Mutating a minibinder at its interface with RsfS

The starting design was an 81-residue minibinder that lay with its first helix across a strand surface of the ribosomal silencing factor RsfS from Bacteroidales. A loop and its third helix met an adjoining helical stretch of the target.

Target sequence: MSTLLKTIVEAIEDKKGNNIISLDLSRFDGAICKYFVICNAESTVQVSAIADGVEQDVRKKLGEKVWRVNGRENSLWIAMDYGDIVVHIFQTQMRDYYRLEELWGDAPITKY

Starting binder sequence: SDRLEGLSKEERIDLFLEALPELFDAIDEVLEENPGGSREELRRILYEKLDEVKEKYPEFFPPSFDLDRYIDKVIDPFLEQ

Backbone model:
Amino acid sequence: MSTLLKTIVEAIEDKKGNNIISLDLSRFDGAICKYFVICNAESTVQVSAIADGVEQDVRKKLGEKVWRVNGRENSLWIAMDYGDIVVHIFQTQMRDYYRLEELWGDAPITKY
Amino acid sequence: SDRLEGLSKEERIDLFLEALPELFDAIDEVLEENPGGSREELRRILYEKLDEVKEKYPEFFPPSFDLDRYIDKVIDPFLEQ
């Protein structure tokens, strides 16, 4: 597991993110990134707090700045782009409704 | 698609972050407009809408993407409420 992936997952765990998985997209030709990390939280406040925790820990521990963050304004779904890894933090009902991880049914899944 | 030709990895991720909201909006539209739809009706309408998104953004879906299976995952919980 890459140091970046490990740092992200630990930051989510520290902020009590739920149902943390990673999808290994690296086996697909033309894949835009190597991993999705997907988790959820019950409130938009907690979703935002997880994103803050990931950004702070990755910057502090690895010196890596997030390339892009999308969705912070309502925090129903925050996507954090680290290039090789995109972190998806959903409010729980949004995750259950859209089922992002099902788009890649054949991707190896790691549960944390 | 020629849309990805010459794009950096960062530019391709930007296009992906356009495609996912469009995919999610399509799901919202179909389910909100068809609250009493049968499984067969919802499958057909969703397939048409999501296939349009896939055709617009083909490079961001894996070659193994099974649209029919994904649709079933989306509509099963909706019908069971």

Binder F16, L20 and F24 formed a hydrophobic row against target residues including F36, W77, F90 and L100, with salt bridges toward one end and hydrogen bonds toward the other. All structures and outcomes described here were computed, and none was measured. Each step mutated the best binder so far, called the parent.

Step 1 introduced D14W, L17K and K73H. In the first helix, D14 had formed a salt bridge with target R68 and L17 had grazed target A79; in the third, K73 had contacted target R99 and E102. The variant was far inferior by the score and could not be placed reliably. Added bulk or a charge beside the hydrophobic row may have been responsible.

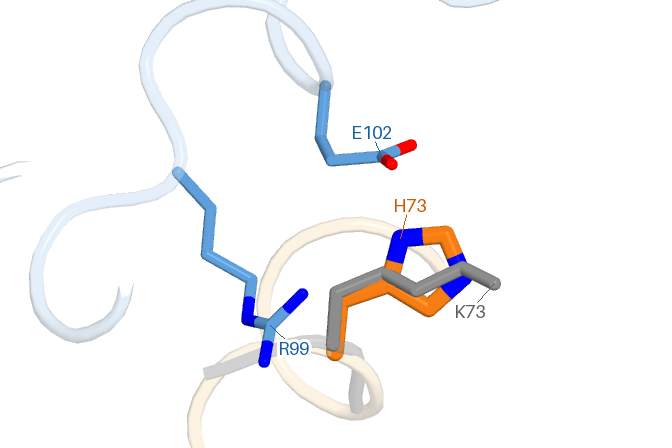
K73H overlaid on the parent's pose near target R99 and E102, with the old side chain gray, the new one orange and target residues blue. The close-ups each come from a single predicted structure, whose polar contacts are dashed; the text follows the consensus of the predictions, so the two can differ.

Step 2 combined L23F, F61I and R69E. L23 had rested on target L103, which loop residue F61 only brushed, and R69 had hydrogen-bonded to the backbone of target E102. Predicted affinity decreased. F23 and I61 kept similar contacts, but E69 made none consistently, perhaps because an acid cannot replace arginine as a hydrogen-bond donor. Binder K73 gained a salt bridge to target E102, while binder Y70 left target R99.

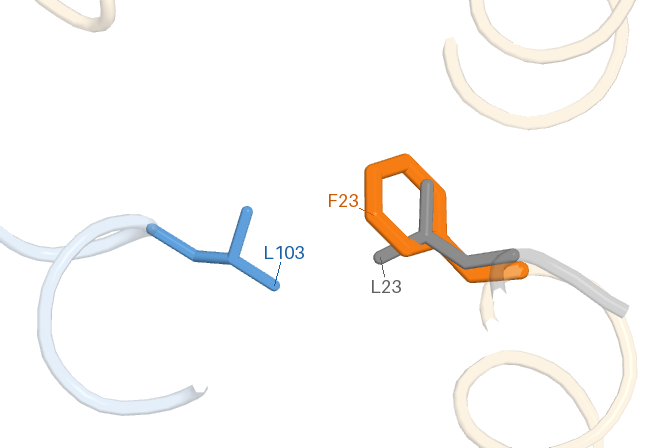
L23F beside target L103.

Step 3 brought I13R, P21A and Y70Q. I13 had lain against target D81 and G83, and P21 against target W77. Y70, in the third helix, had hydrogen-bonded to the target's Y98 backbone and packed against its R99, E102 and L103. Predicted affinity fell sharply, and no dependable pose emerged. Losing the broad aromatic contact was one plausible cause.

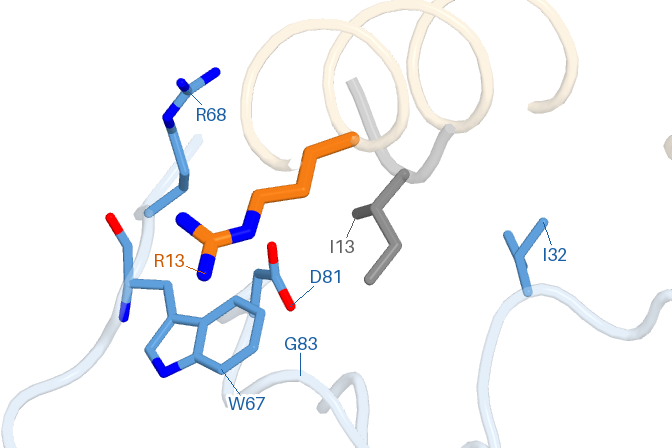
I13R overlaid on the parent's pose among target I32, W67, R68, D81 and G83.

In step 4, L23N, F61M and F65Y altered three residues around target L103, which L23 and F65 had contacted firmly and F61 faintly. By the score the result was much inferior, with its placement uncertain. An amide and a hydroxyl may have been costly to bury around a leucine.

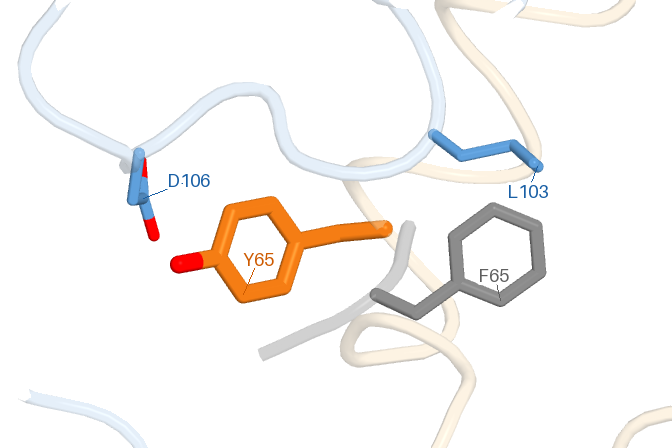
F65Y overlaid on the parent's pose near target L103 and D106.

Step 5 applied E10S, R12Q and D14A to the first helix. E10 had leaned on target W67, R12 had skimmed target I32, and D14 had paired with target R68. Predicted affinity increased, and this variant became the parent. S10 and A14 still met the same target residues, while Q12 had no consistent partner. The salt bridge was evidently dispensable in this combination, and smaller side chains may have let the helix settle more comfortably.

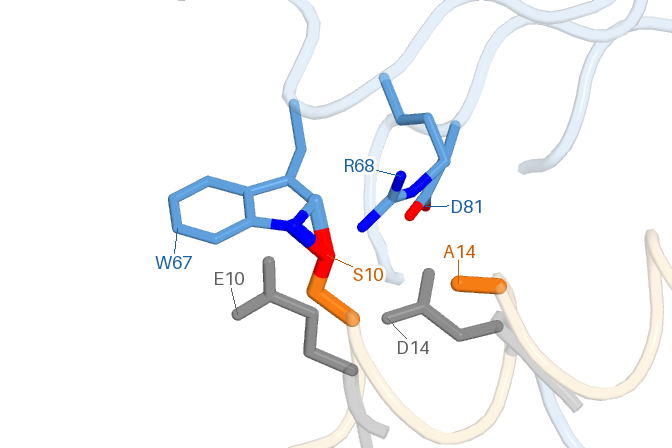
E10S and D14A with target W67, R68 and D81.

Step 6 paired S10I with Y70K. S10 had touched target W67, and Y70 had engaged the target's Y98 backbone, E102 and L103. The pair proved inferior by the score. The binder shifted, with I10 reaching target R68, N70, A79, M80 and D81, and K70 retaining only a hydrogen bond, now to the target's L103 backbone. Despite new contacts from binder K9, binder I13 and F16 lost packing, suggesting that the new position sacrificed part of the original fit.

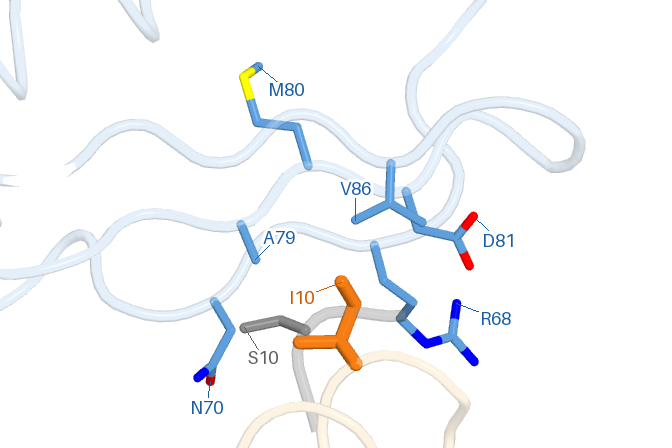
S10I with target R68, N70, A79, M80, D81 and V86, the parent overlaid on the variant's pose.

Step 7 comprised I13V, F65L and Q81N. I13 had contacted target I32, D81 and G83, F65 had covered target L103, and the terminal Q81 had no regular partner. This variant was superior by the score and was carried forward. V13 kept target I32 and D81, L65 kept target L103, and N81 stayed free. Binder F61 now also packed against that leucine, so the smaller hydrophobic side chains may have allowed a closer fit.

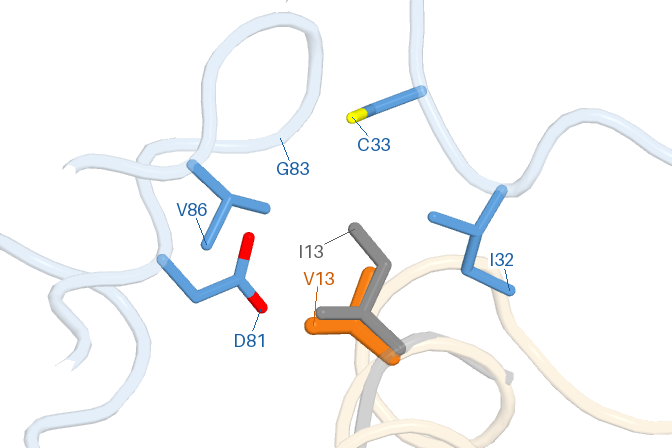
I13V among target I32, C33, D81, G83 and V86.

Step 8 made K9V, V13K and A14E. K9 had hydrogen-bonded to the target's I32 backbone and lain along its W67, V13 had met target I32 and D81, and A14 had met target R68. Predicted affinity declined. K13 and E14 formed salt bridges with target D81 and R68, respectively, but V9 lost contact and binder L17 left target A79. The ion pairs apparently did not repay the lost contacts and the cost of shedding water.

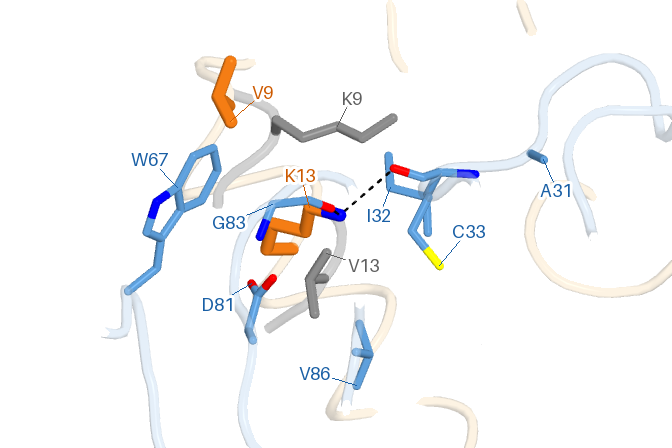
V13K and K9V with target A31, I32, C33, W67, D81, G83 and V86.

Step 9 was the single mutation I27V, at a first-helix residue that had touched target Y97 and Y98. The variant scored as inferior. V27 reached only target Y98, although binder D28 picked up target Y97. Isoleucine's extra carbon probably filled the space beside these rings better.

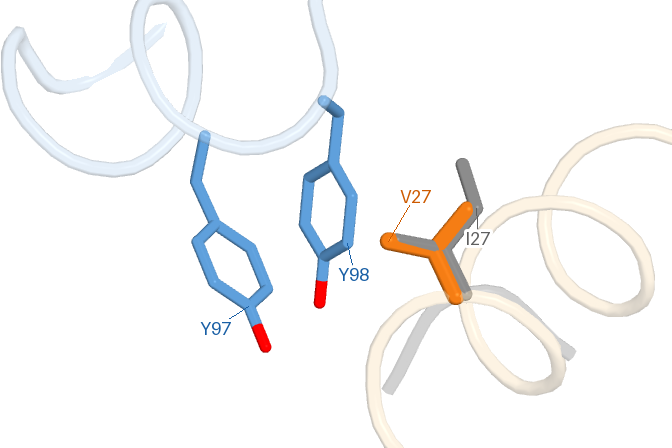
I27V beside target Y97 and Y98.

Step 10 joined Q12E, A14H and P77R. Q12 had lacked a steady partner, A14 had rested on target R68, and P77, in the third helix, had grazed target R99. A large decrease in predicted affinity followed. E12 brushed target I32, H14 hydrogen-bonded to target R68, and R77 formed a salt bridge with target D96. However, R77 also approached the like-charged target R99, and repulsion may explain why binder Y70 and K73 lost contacts with that arginine.

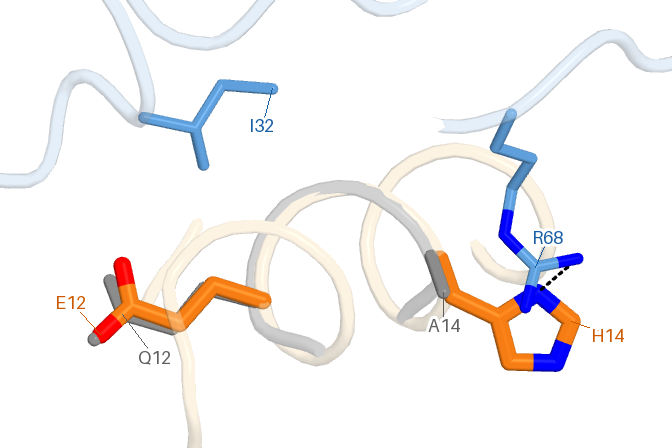
A14H and Q12E with target I32 and R68.

Step 11 tested S10D, L17F and Y70F. S10 had touched target W67 and hydrogen-bonded to target R68, L17 had covered target A79, and Y70 had bonded to the target's Y98 backbone. The variant was markedly inferior by the score, with no trustworthy pose. Phenylalanine lacks tyrosine's hydrogen-bonding hydroxyl, but crowding at binder position 17 or the new charge could equally have mattered.

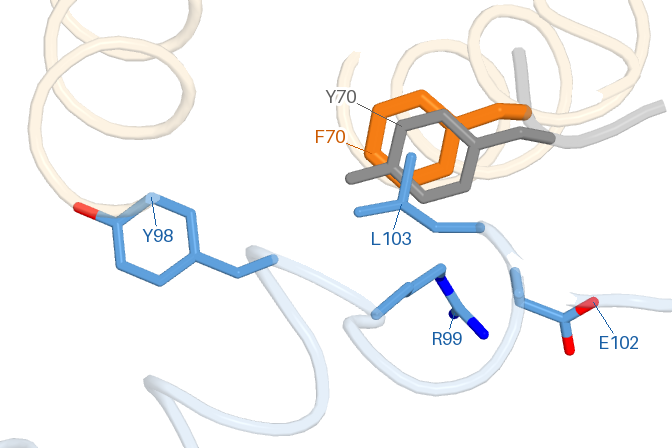
Y70F with target Y98, R99, E102 and L103.

Step 12 introduced F16L, D28M and P77A. F16 had spanned target I32, F36 and W104, D28 had hydrogen-bonded to target Y98, and P77 had skirted target R99. Predicted affinity went down. L16 no longer reached target W104, M28 traded the hydrogen bond for packing on target Y97 and Y98, and A77 remained marginal. Either of the first two losses could have contributed, as could weakened contacts from binder L31, F61 and K73.

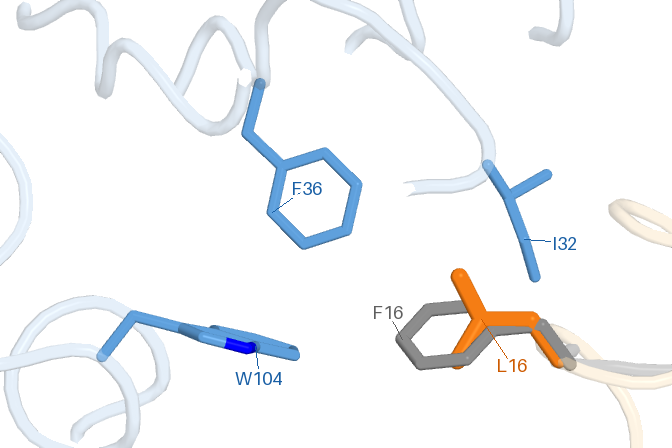
F16L with target I32, F36 and W104.

Step 13 coupled P21G with I75V. P21 had pressed against target W77, whereas I75, in the third helix, had no consistent target contact. The score judged the variant superior, making it the new parent. G21 only grazed the tryptophan and V75 stayed off the interface, while binder P77 gained packing on target R99 and binder F61 left target L103. These contacts did not clearly explain the gain.

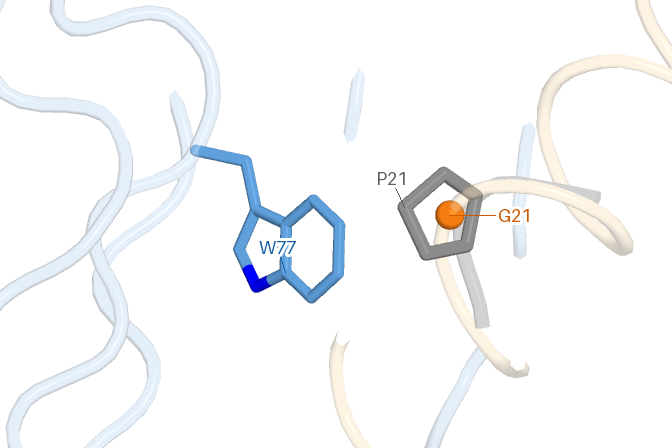
P21G beside target W77.

Step 14 combined K9H and Y70D. K9 had lain on target W67 and formed a salt bridge with target D84, while Y70 had contacted target Y98, R99, E102 and L103. Predicted affinity dropped steeply. H9 met only target G83, D70 lost all steady contact, and binder F24 and D28 lost some packing. A short acid near target E102 was probably a poor substitute for the ring.

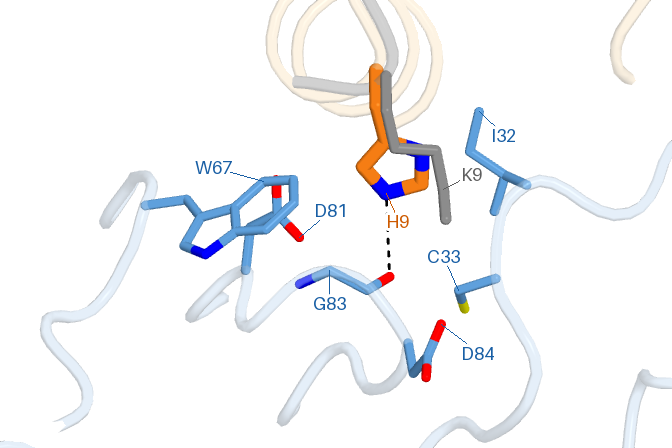
K9H among target I32, C33, W67, D81, G83 and D84.

Step 15 made S10R, F24I and D28M. S10 had lightly touched target W67, R68 and D81, F24 had nestled among target W77, F90, Y98 and L100, and D28 had hydrogen-bonded to target Y98. The outcome was far inferior by the score. R10 packed on target W67, but I24 missed target L100 and M28 lacked the hydrogen bond. Isoleucine may have underfilled this largely aromatic pocket.

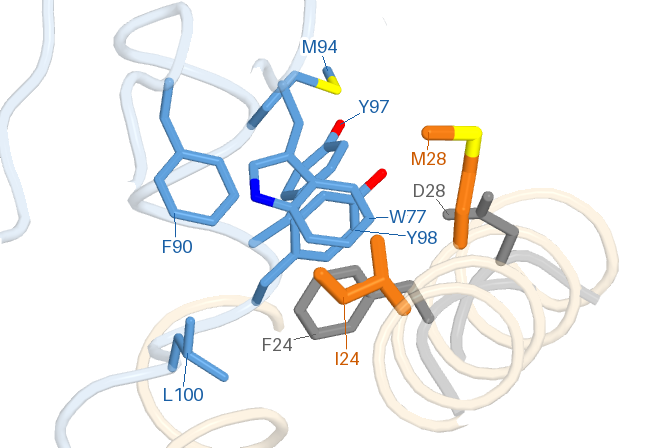
F24I and D28M with target W77, F90, M94, Y97, Y98 and L100.

Step 16 applied P77A alone, where the proline now packed against target R99. Predicted affinity rose, and the mutation was kept. A77 made the same contact, so the benefit may have come from alanine's better suitability for a helix. This suggested that the other mutations had caused the decline in step 12, although the parent had since changed.

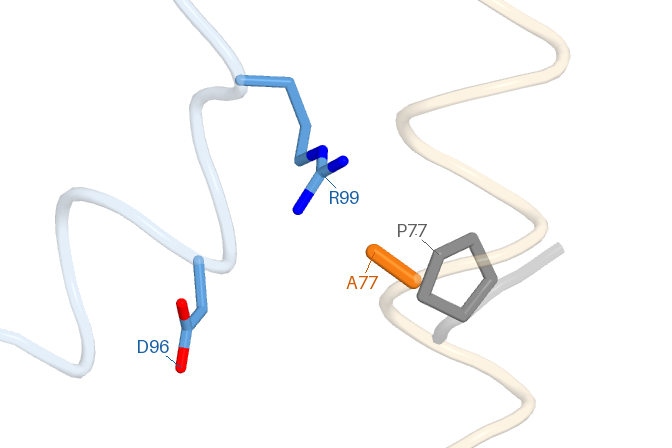
P77A near target D96 and R99.

Step 17 tested Y70V, replacing the tyrosine that bonded to the target's Y98 backbone and packed on its R99, E102 and L103. By the score, the variant was inferior. V70 kept target E102 and L103 but lost the other two, and neighboring binder contacts rearranged. Tyrosine's reach and hydroxyl both seemed useful, consistent with the decline of every variant that replaced it.

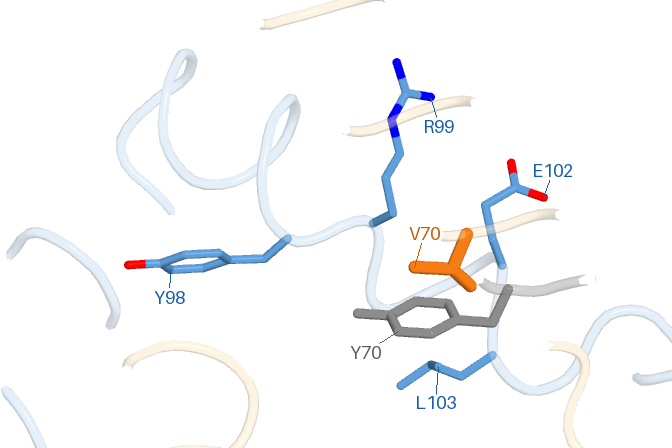
Y70V with target Y98, R99, E102 and L103.

The best design was therefore that of step 16, carrying E10S, R12Q, I13V, D14A, P21G, F65L, I75V, P77A and Q81N. It was far superior to the start by the score, and its interface was predicted with confidence.

Final binder sequence: SDRLEGLSKSEQVALFLEALGELFDAIDEVLEENPGGSREELRRILYEKLDEVKEKYPEFFPPSLDLDRYIDKVVDAFLEN

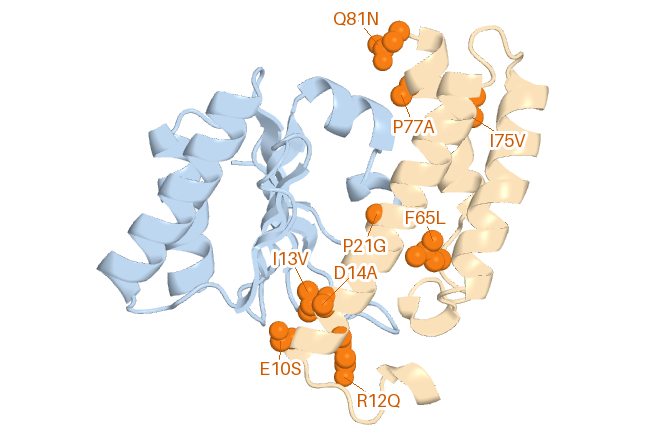
The final complex, with the target pale blue, the binder pale orange and side chains differing from the start shown as orange spheres.

For this target, the predictions favored a hydrophobic row on the binder's first helix: F16 against target I32, F36 and W104, leucines at binder positions 17 and 20, and F24 among target W77, F90, Y98 and L100. Target Y98 was best met by binder I27 and hydrogen bonds from binder D28 and Y70. Binder L65 covered target L103 and W104, while binder K9 and R69 paired with target D84 and E102. Small side chains were favored at binder positions 10, 13, 14, 21 and 77.

The predictions argued against shrinking the aromatic anchors, adding polar groups around target L103, placing positive charge beside target R99, or enlarging the small residues to gain salt bridges. Only the preferences for binder I27, Y70 and A77 were established by single mutations; the others were inferred from combined changes and persistent contacts.